Target, fimbrin (possibly a single domain of this actin-bundling protein): MPVDYINNWLRDDEDVQKMLPIDSASDAIFEVVKDGILLCKMINAAVPNTIDRRTINLTKLSLYTKHENCILALNSAKSIGCCIVNIGAEDITKGKEHLILGLLWQVIRIGLFAKIDLAEVPGLVRLLRDGETIEDLRALSPEDLLIRWVNYHLEQDGKTLLIGRNKLIHNSVH

Starting design, a 64-residue minibinder: MSKSEVLDEVAKHLKEEVDALDEIQKRAPIVSDNSKEEIYLLFEKLFKFADYFNQYLKILEAEQ

Computed backbone of the complex, before any changes:
Amino acid sequence: MPVDYINNWLRDDEDVQKMLPIDSASDAIFEVVKDGILLCKMINAAVPNTIDRRTINLTKLSLYTKHENCILALNSAKSIGCCIVNIGAEDITKGKEHLILGLLWQVIRIGLFAKIDLAEVPGLVRLLRDGETIEDLRALSPEDLLIRWVNYHLEQDGKTLLIGRNKLIHNSVH
Amino acid sequence: MSKSEVLDEVAKHLKEEVDALDEIQKRAPIVSDNSKEEIYLLFEKLFKFADYFNQYLKILEAEQ
Repeated sequence: MPVDYINNWLRDDEDVQKMLPIDSASDAIFEVVKDGILLCKMINAAVPNTIDRRTINLTKLSLYTKHENCILALNSAKSIGCCIVNIGAEDITKGKEHLILGLLWQVIRIGLFAKIDLAEVPGLVRLLRDGETIEDLRALSPEDLLIRWVNYHLEQDGKTLLIGRNKLIHNSVH
Repeated sequence: MSKSEVLDEVAKHLKEEVDALDEIQKRAPIVSDNSKEEIYLLFEKLFKFADYFNQYLKILEAEQ
């Protein structure tokens, strides 16, 4: 579940240690995110050095400084590839559950796929199609490389991943 | 589980994840428009996929 993942992911972060562990059996996550600090730290865990720690309001929090943190988190999430449409800082500070979950999902997905680096998997050359080079494979996004890898395996078993698939969700904003 | 079995589970879960994403995108192209239930389903598929895939990568590394 997402709360258990966050607790493990940020367990060594000095600025959020006192918030952790978040109770996964309750709605505590929707209260904990309201000051924007956890979100900023998750974004930095997903893509290191996205947010300068000095820009995060870590002490003496007010409604204004929490709102500033949430704006910083939303802008930074957008910069790393999240789709930030129909969600604003007030949605976070008011605890709007499906909007917060959607944002959490996008950030966690980016961080998780960043840890899955198929370019380092032995046998990458097996994924080449006629006319491709290794550089062509390395130019694929992690998601496209994963799809290529699965399609290769399915083809070896006499199966195909279906054609006509649209881009993965983070790639779909017009 | 054997390498082949783990790979089959990874492929199965990736296909399920992509199929679920395709269905959700048809109804709500932006993730923030999805219901809580749809988003929890996406989390379940993502974490299951990642678990099997990390297990497979560790098996590959151990063969070195």

The site is mostly helical. It includes a largely nonpolar stretch of the target from Leu101 to Phe113, another helix running through Glu143 to Asp157, and the amino terminus. The binder meets it with two helices and their connecting loop. All structures and binding outcomes here are computed, not measured.

Trial 1. What does Asp22Lys, in the binder's first helix, do?

Result: It is predicted to boost binding and becomes the running best. Asp22 only grazes target Asn166, whereas lysine forms a salt bridge with target Asp144. The pose shifts, bringing binder Val18 and Leu21 against target Glu143. A positive charge probably suits this acidic neighborhood.

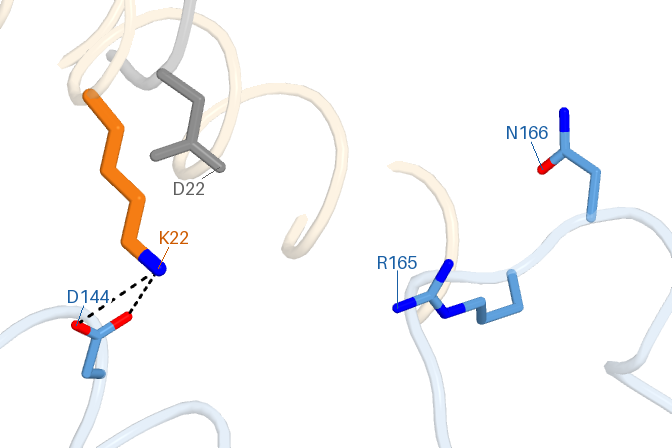
Asp22Lys near target Asp144, Arg165 and Asn166, with the old side chain gray, the new one orange and target residues blue. The close-ups each come from a single predicted structure, whose polar contacts are dashed; the text goes by what most predictions agree on, which may be fewer bonds.

Trial 2. How does Ile39Leu, early in the second helix, fare?

Result: It falls far behind in the prediction and is dropped. Both side chains rest on target His98, Leu101 and Gly102, so local contacts do not explain the loss. Farther away, binder Val18 and Leu21 leave target Glu143.

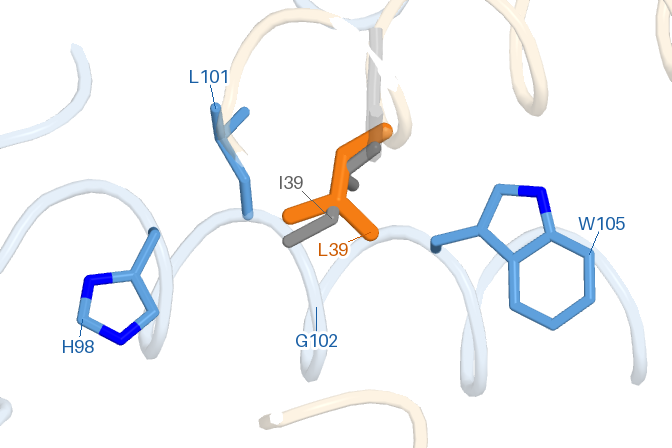
Ile39Leu with target His98, Leu101, Gly102 and Trp105.

Trial 3. What follows from Phe49His, midway along the second helix?

Result: The predicted effect is strongly negative, so Phe49 stays. Its ring lies against target Phe113, Leu146 and Ile147, while histidine makes no lasting contact and the pose moves. A smaller, polar ring seems a poor match for this greasy patch.

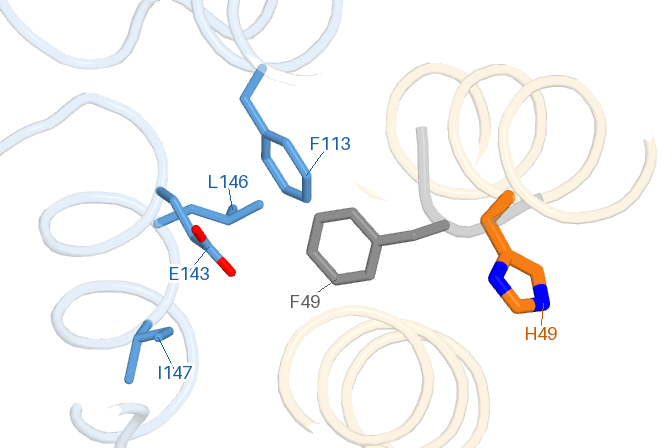
Phe49His with target Phe113, Glu143, Leu146 and Ile147.

Trial 4. And Phe47Leu, on the same helix?

Result: It badly underperforms in silico and is discarded. Phe47 spans target Met1, Pro2, Tyr5, Ile108 and Leu112. Leucine may be too small to bridge them, but the mutant cannot be placed reliably, so its contacts are unknown.

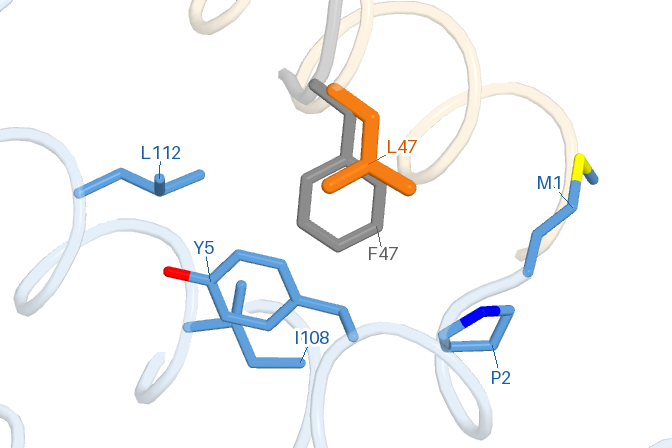
Phe47Leu with target Met1, Pro2, Tyr5, Ile108 and Leu112.

Trial 5. What happens with Leu46Phe, one residue earlier?

Result: This is computed to be highly unfavorable, and Leu46 remains. Phenylalanine keeps leucine's contacts with target Arg109, Leu112 and Phe113 but loses Trp105. Binder Leu42 also loses its backbone hydrogen bond to that tryptophan. The bulkier ring may disturb a close fit.

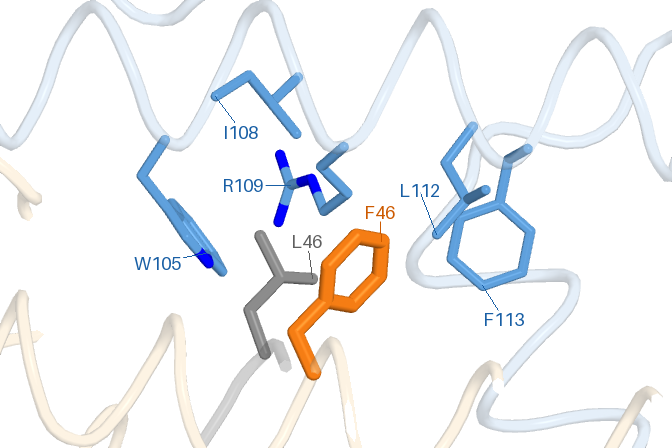
Leu46Phe with target Trp105, Ile108, Arg109, Leu112 and Phe113.

Trial 6. How does Glu17Tyr, in the first helix, compare?

Result: It comes out ahead in the prediction and is carried forward. Glu17 has no stable partner, but tyrosine lies against target Glu143 and hydrogen-bonds to it, plausibly replacing charge repulsion with attraction. The pose shifts: binder Ser4 and Leu7 reach target Asp157, while the Lys22 salt bridge disappears.

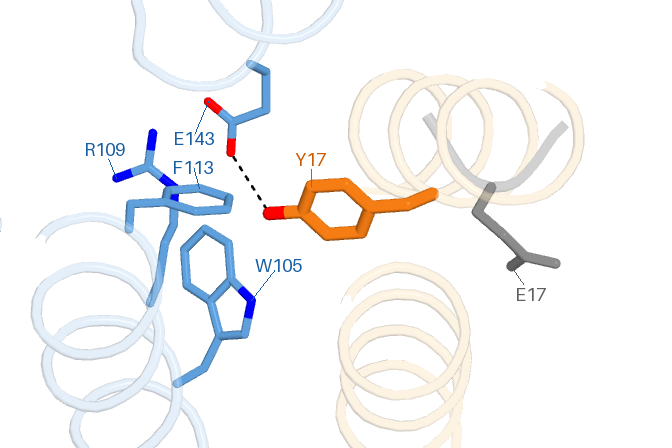
Glu17Tyr with target Trp105, Arg109, Phe113 and Glu143.

Trial 7. What does Ile39Leu do now that the binder carries Tyr17?

Result: Predicted binding is about level, and Ile39 stays. Either residue touches target His98 and Leu101. The contrast with trial 2 suggests that a mutation's cost can depend on the surrounding sequence and pose.

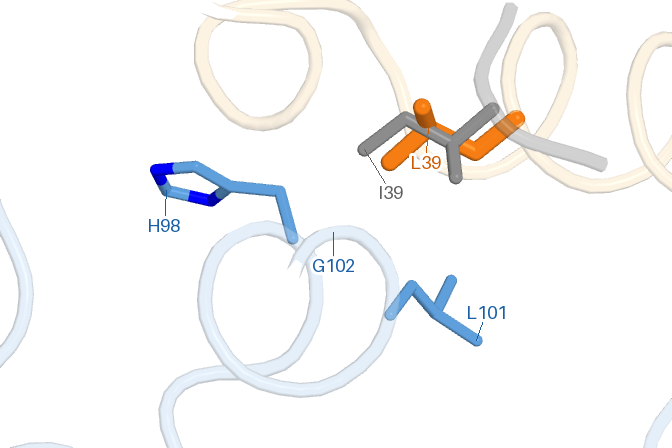
Ile39Leu with target His98, Leu101 and Gly102.

Trial 8. What about Glu44Asp, in the second helix?

Result: The predicted effect is neutral, so the running best stands. Both acids merely brush target Met1, leaving little for a shorter side chain to disturb.

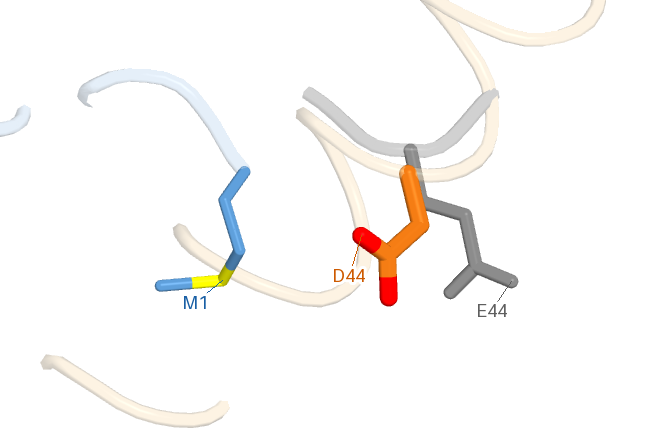
Glu44Asp beside target Met1.

Trial 9. How does Ile39Val perform?

Result: It roughly ties in silico and is not kept. The smaller valine retains target Leu101 but loses His98, a contact that appears dispensable at this position.

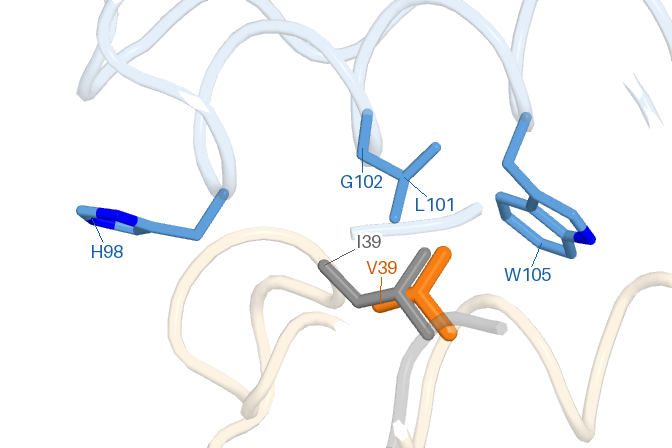
Ile39Val with target His98, Leu101, Gly102 and Trp105.

Trial 10. What comes of Asn34Phe, in the connecting loop?

Result: The mutant outperforms the running best in silico and replaces it. Asn34 hardly reaches target His98, whereas phenylalanine settles against target Trp105, and binder Val31 gains target Gly102 and Gln106. Covering the tryptophan's broad ring apparently outweighs the loop's lost hydrogen bonds to target Asn86.

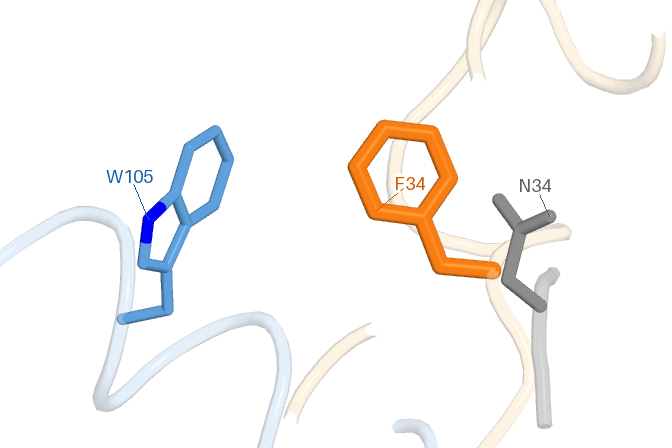
Asn34Phe beside target Trp105.

Trial 11. What is the effect of Lys36Asn, near the start of the second helix?

Result: Predicted binding hardly changes, and Lys36 is retained. Its salt bridge with target Glu97 gives way to hydrogen bonds with Glu97 and the His98 backbone. These may compensate for the missing charge.

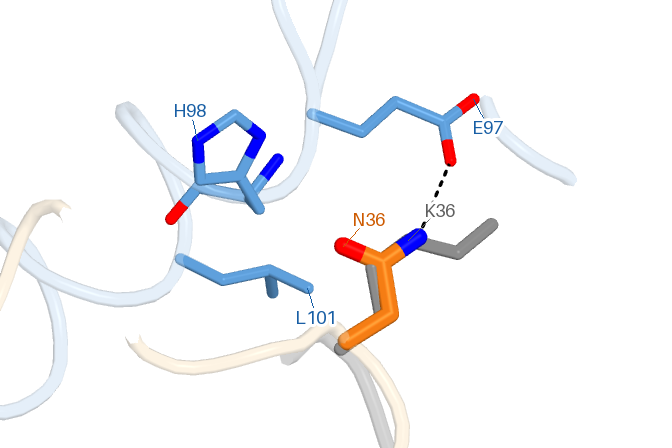
Lys36Asn with target Glu97, His98 and Leu101.

Trial 12. And Tyr40Leu, a turn farther along?

Result: It is computed to be neutral and is set aside. Leucine loses tyrosine's contact with target Pro2 but still reaches Met1 and Leu101, so an aromatic ring seems optional here.

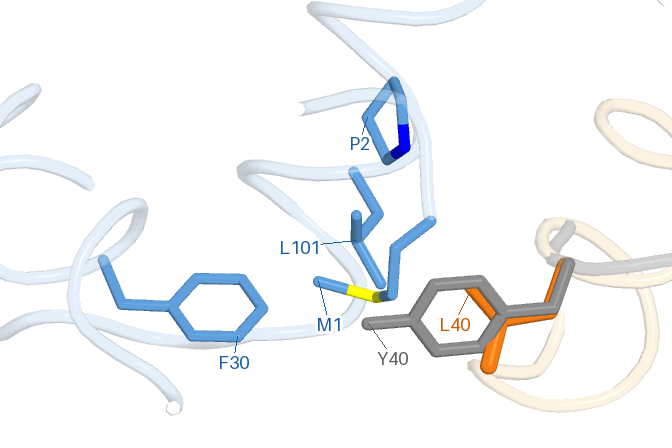
Tyr40Leu with target Met1, Pro2, Phe30 and Leu101.

Trial 13. What does Lys15Trp, in the first helix, bring?

Result: The prediction is essentially unchanged, so Lys15 stays. Lysine skims target Leu162, while tryptophan spreads over Leu162, Ile163 and Arg165. The contacts do not show why the added surface earns nothing.

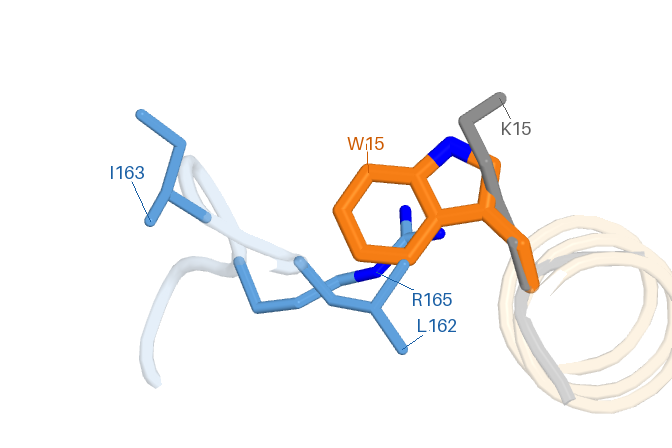
Lys15Trp with target Leu162, Ile163 and Arg165.

Trial 14. How does Leu7Ile, early in the first helix, turn out?

Result: It draws about even in the prediction and is not adopted. Both isomers sit against target His153, Leu154 and Asp157, suggesting that this spot accepts either branching pattern.

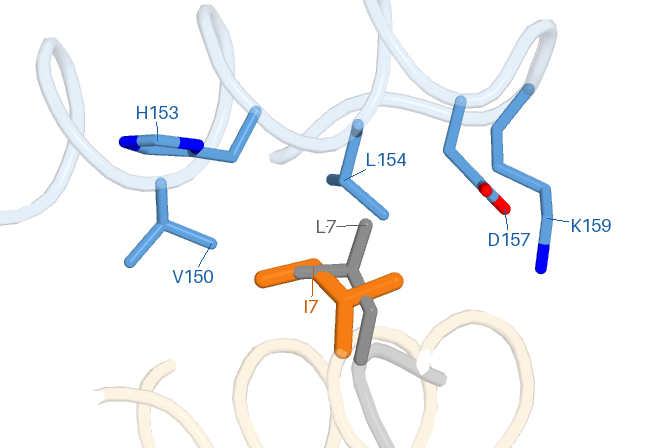
Leu7Ile with target Val150, His153, Leu154, Asp157 and Lys159.

Trial 15. What happens with Tyr17Glu, which restores the starting residue?

Result: It is predicted to diminish binding sharply, so Tyr17 is kept. By now the tyrosine hydrogen-bonds to target Trp105 and Glu143 and also rests on Phe113. Glutamate holds none of these, the pose moves, and binder Ser4 loses its hydrogen bonds to target Asp157 and Lys159. Together with trial 6, this suggests that Tyr17 helps seat the whole first helix.

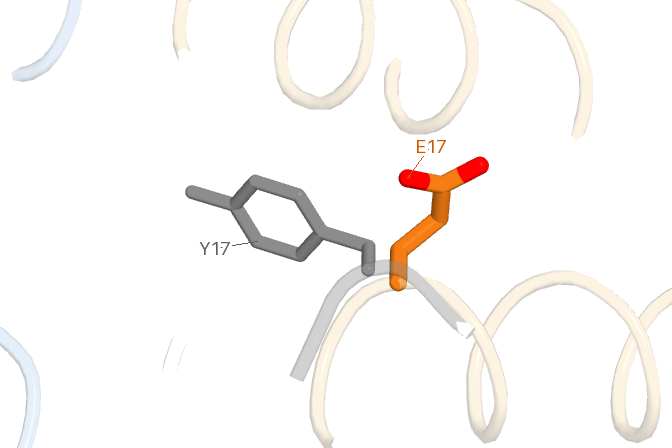
Tyr17Glu, with the old binder laid onto the new pose and no target residue close enough to draw.

Trial 16. What does Ile39Pro do?

Result: The predicted effect is negligible, and Ile39 remains. Proline keeps target Leu101 but loses Gly102. It often disrupts helices, but may be tolerated this near the start of one.

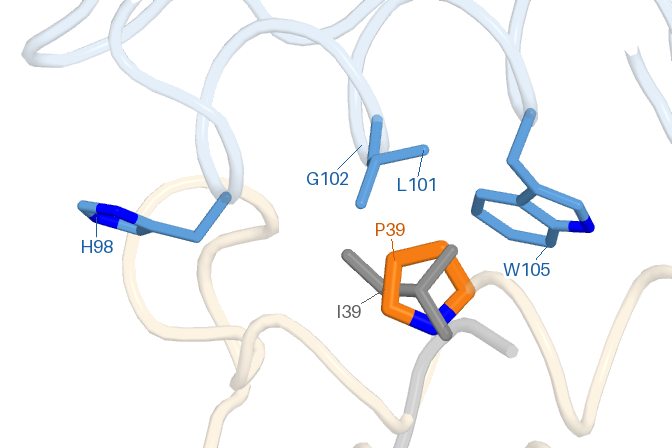
Ile39Pro with target His98, Leu101, Gly102 and Trp105.

The best design overall comes from trial 10 and carries Glu17Tyr/Asp22Lys/Asn34Phe. It comes out far ahead of the starting design in the prediction, with a confidently modeled interface.

Final design: MSKSEVLDEVAKHLKEYVDALKEIQKRAPIVSDFSKEEIYLLFEKLFKFADYFNQYLKILEAEQ

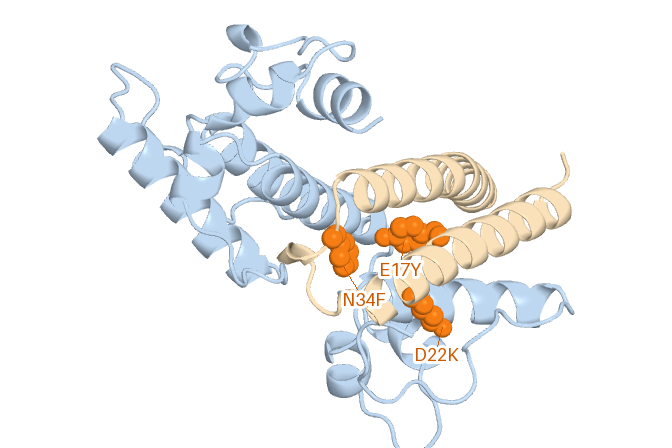
The whole final complex, with the target pale blue, the binder pale orange and side chains that differ from the start as orange spheres.

The predictions favor a closely fitted nonpolar core on the binder's second helix: phenylalanine at 47 against the target's amino terminus and Ile108, phenylalanine at 49 against target Phe113 and Leu146, and leucine at 46 beside target Arg109 and Leu112. Binder Phe43 and Phe53 extend this face, though neither is tested.

Around that core, they favor tyrosine at binder position 17, offering both a ring and a hydrogen-bonding group between target Trp105, Phe113 and Glu143, and phenylalanine at 34 to cover Trp105. Lysine is preferred to aspartate at 22, although its salt bridge does not survive into the final model.

Binder positions 7, 15, 36, 40 and 44 accept the substitutions tried without predicted gain, as does 39 once Tyr17 is present. The changes to avoid are glutamate at 17, histidine at 49, the smaller leucine at 47 and the bulkier phenylalanine at 46.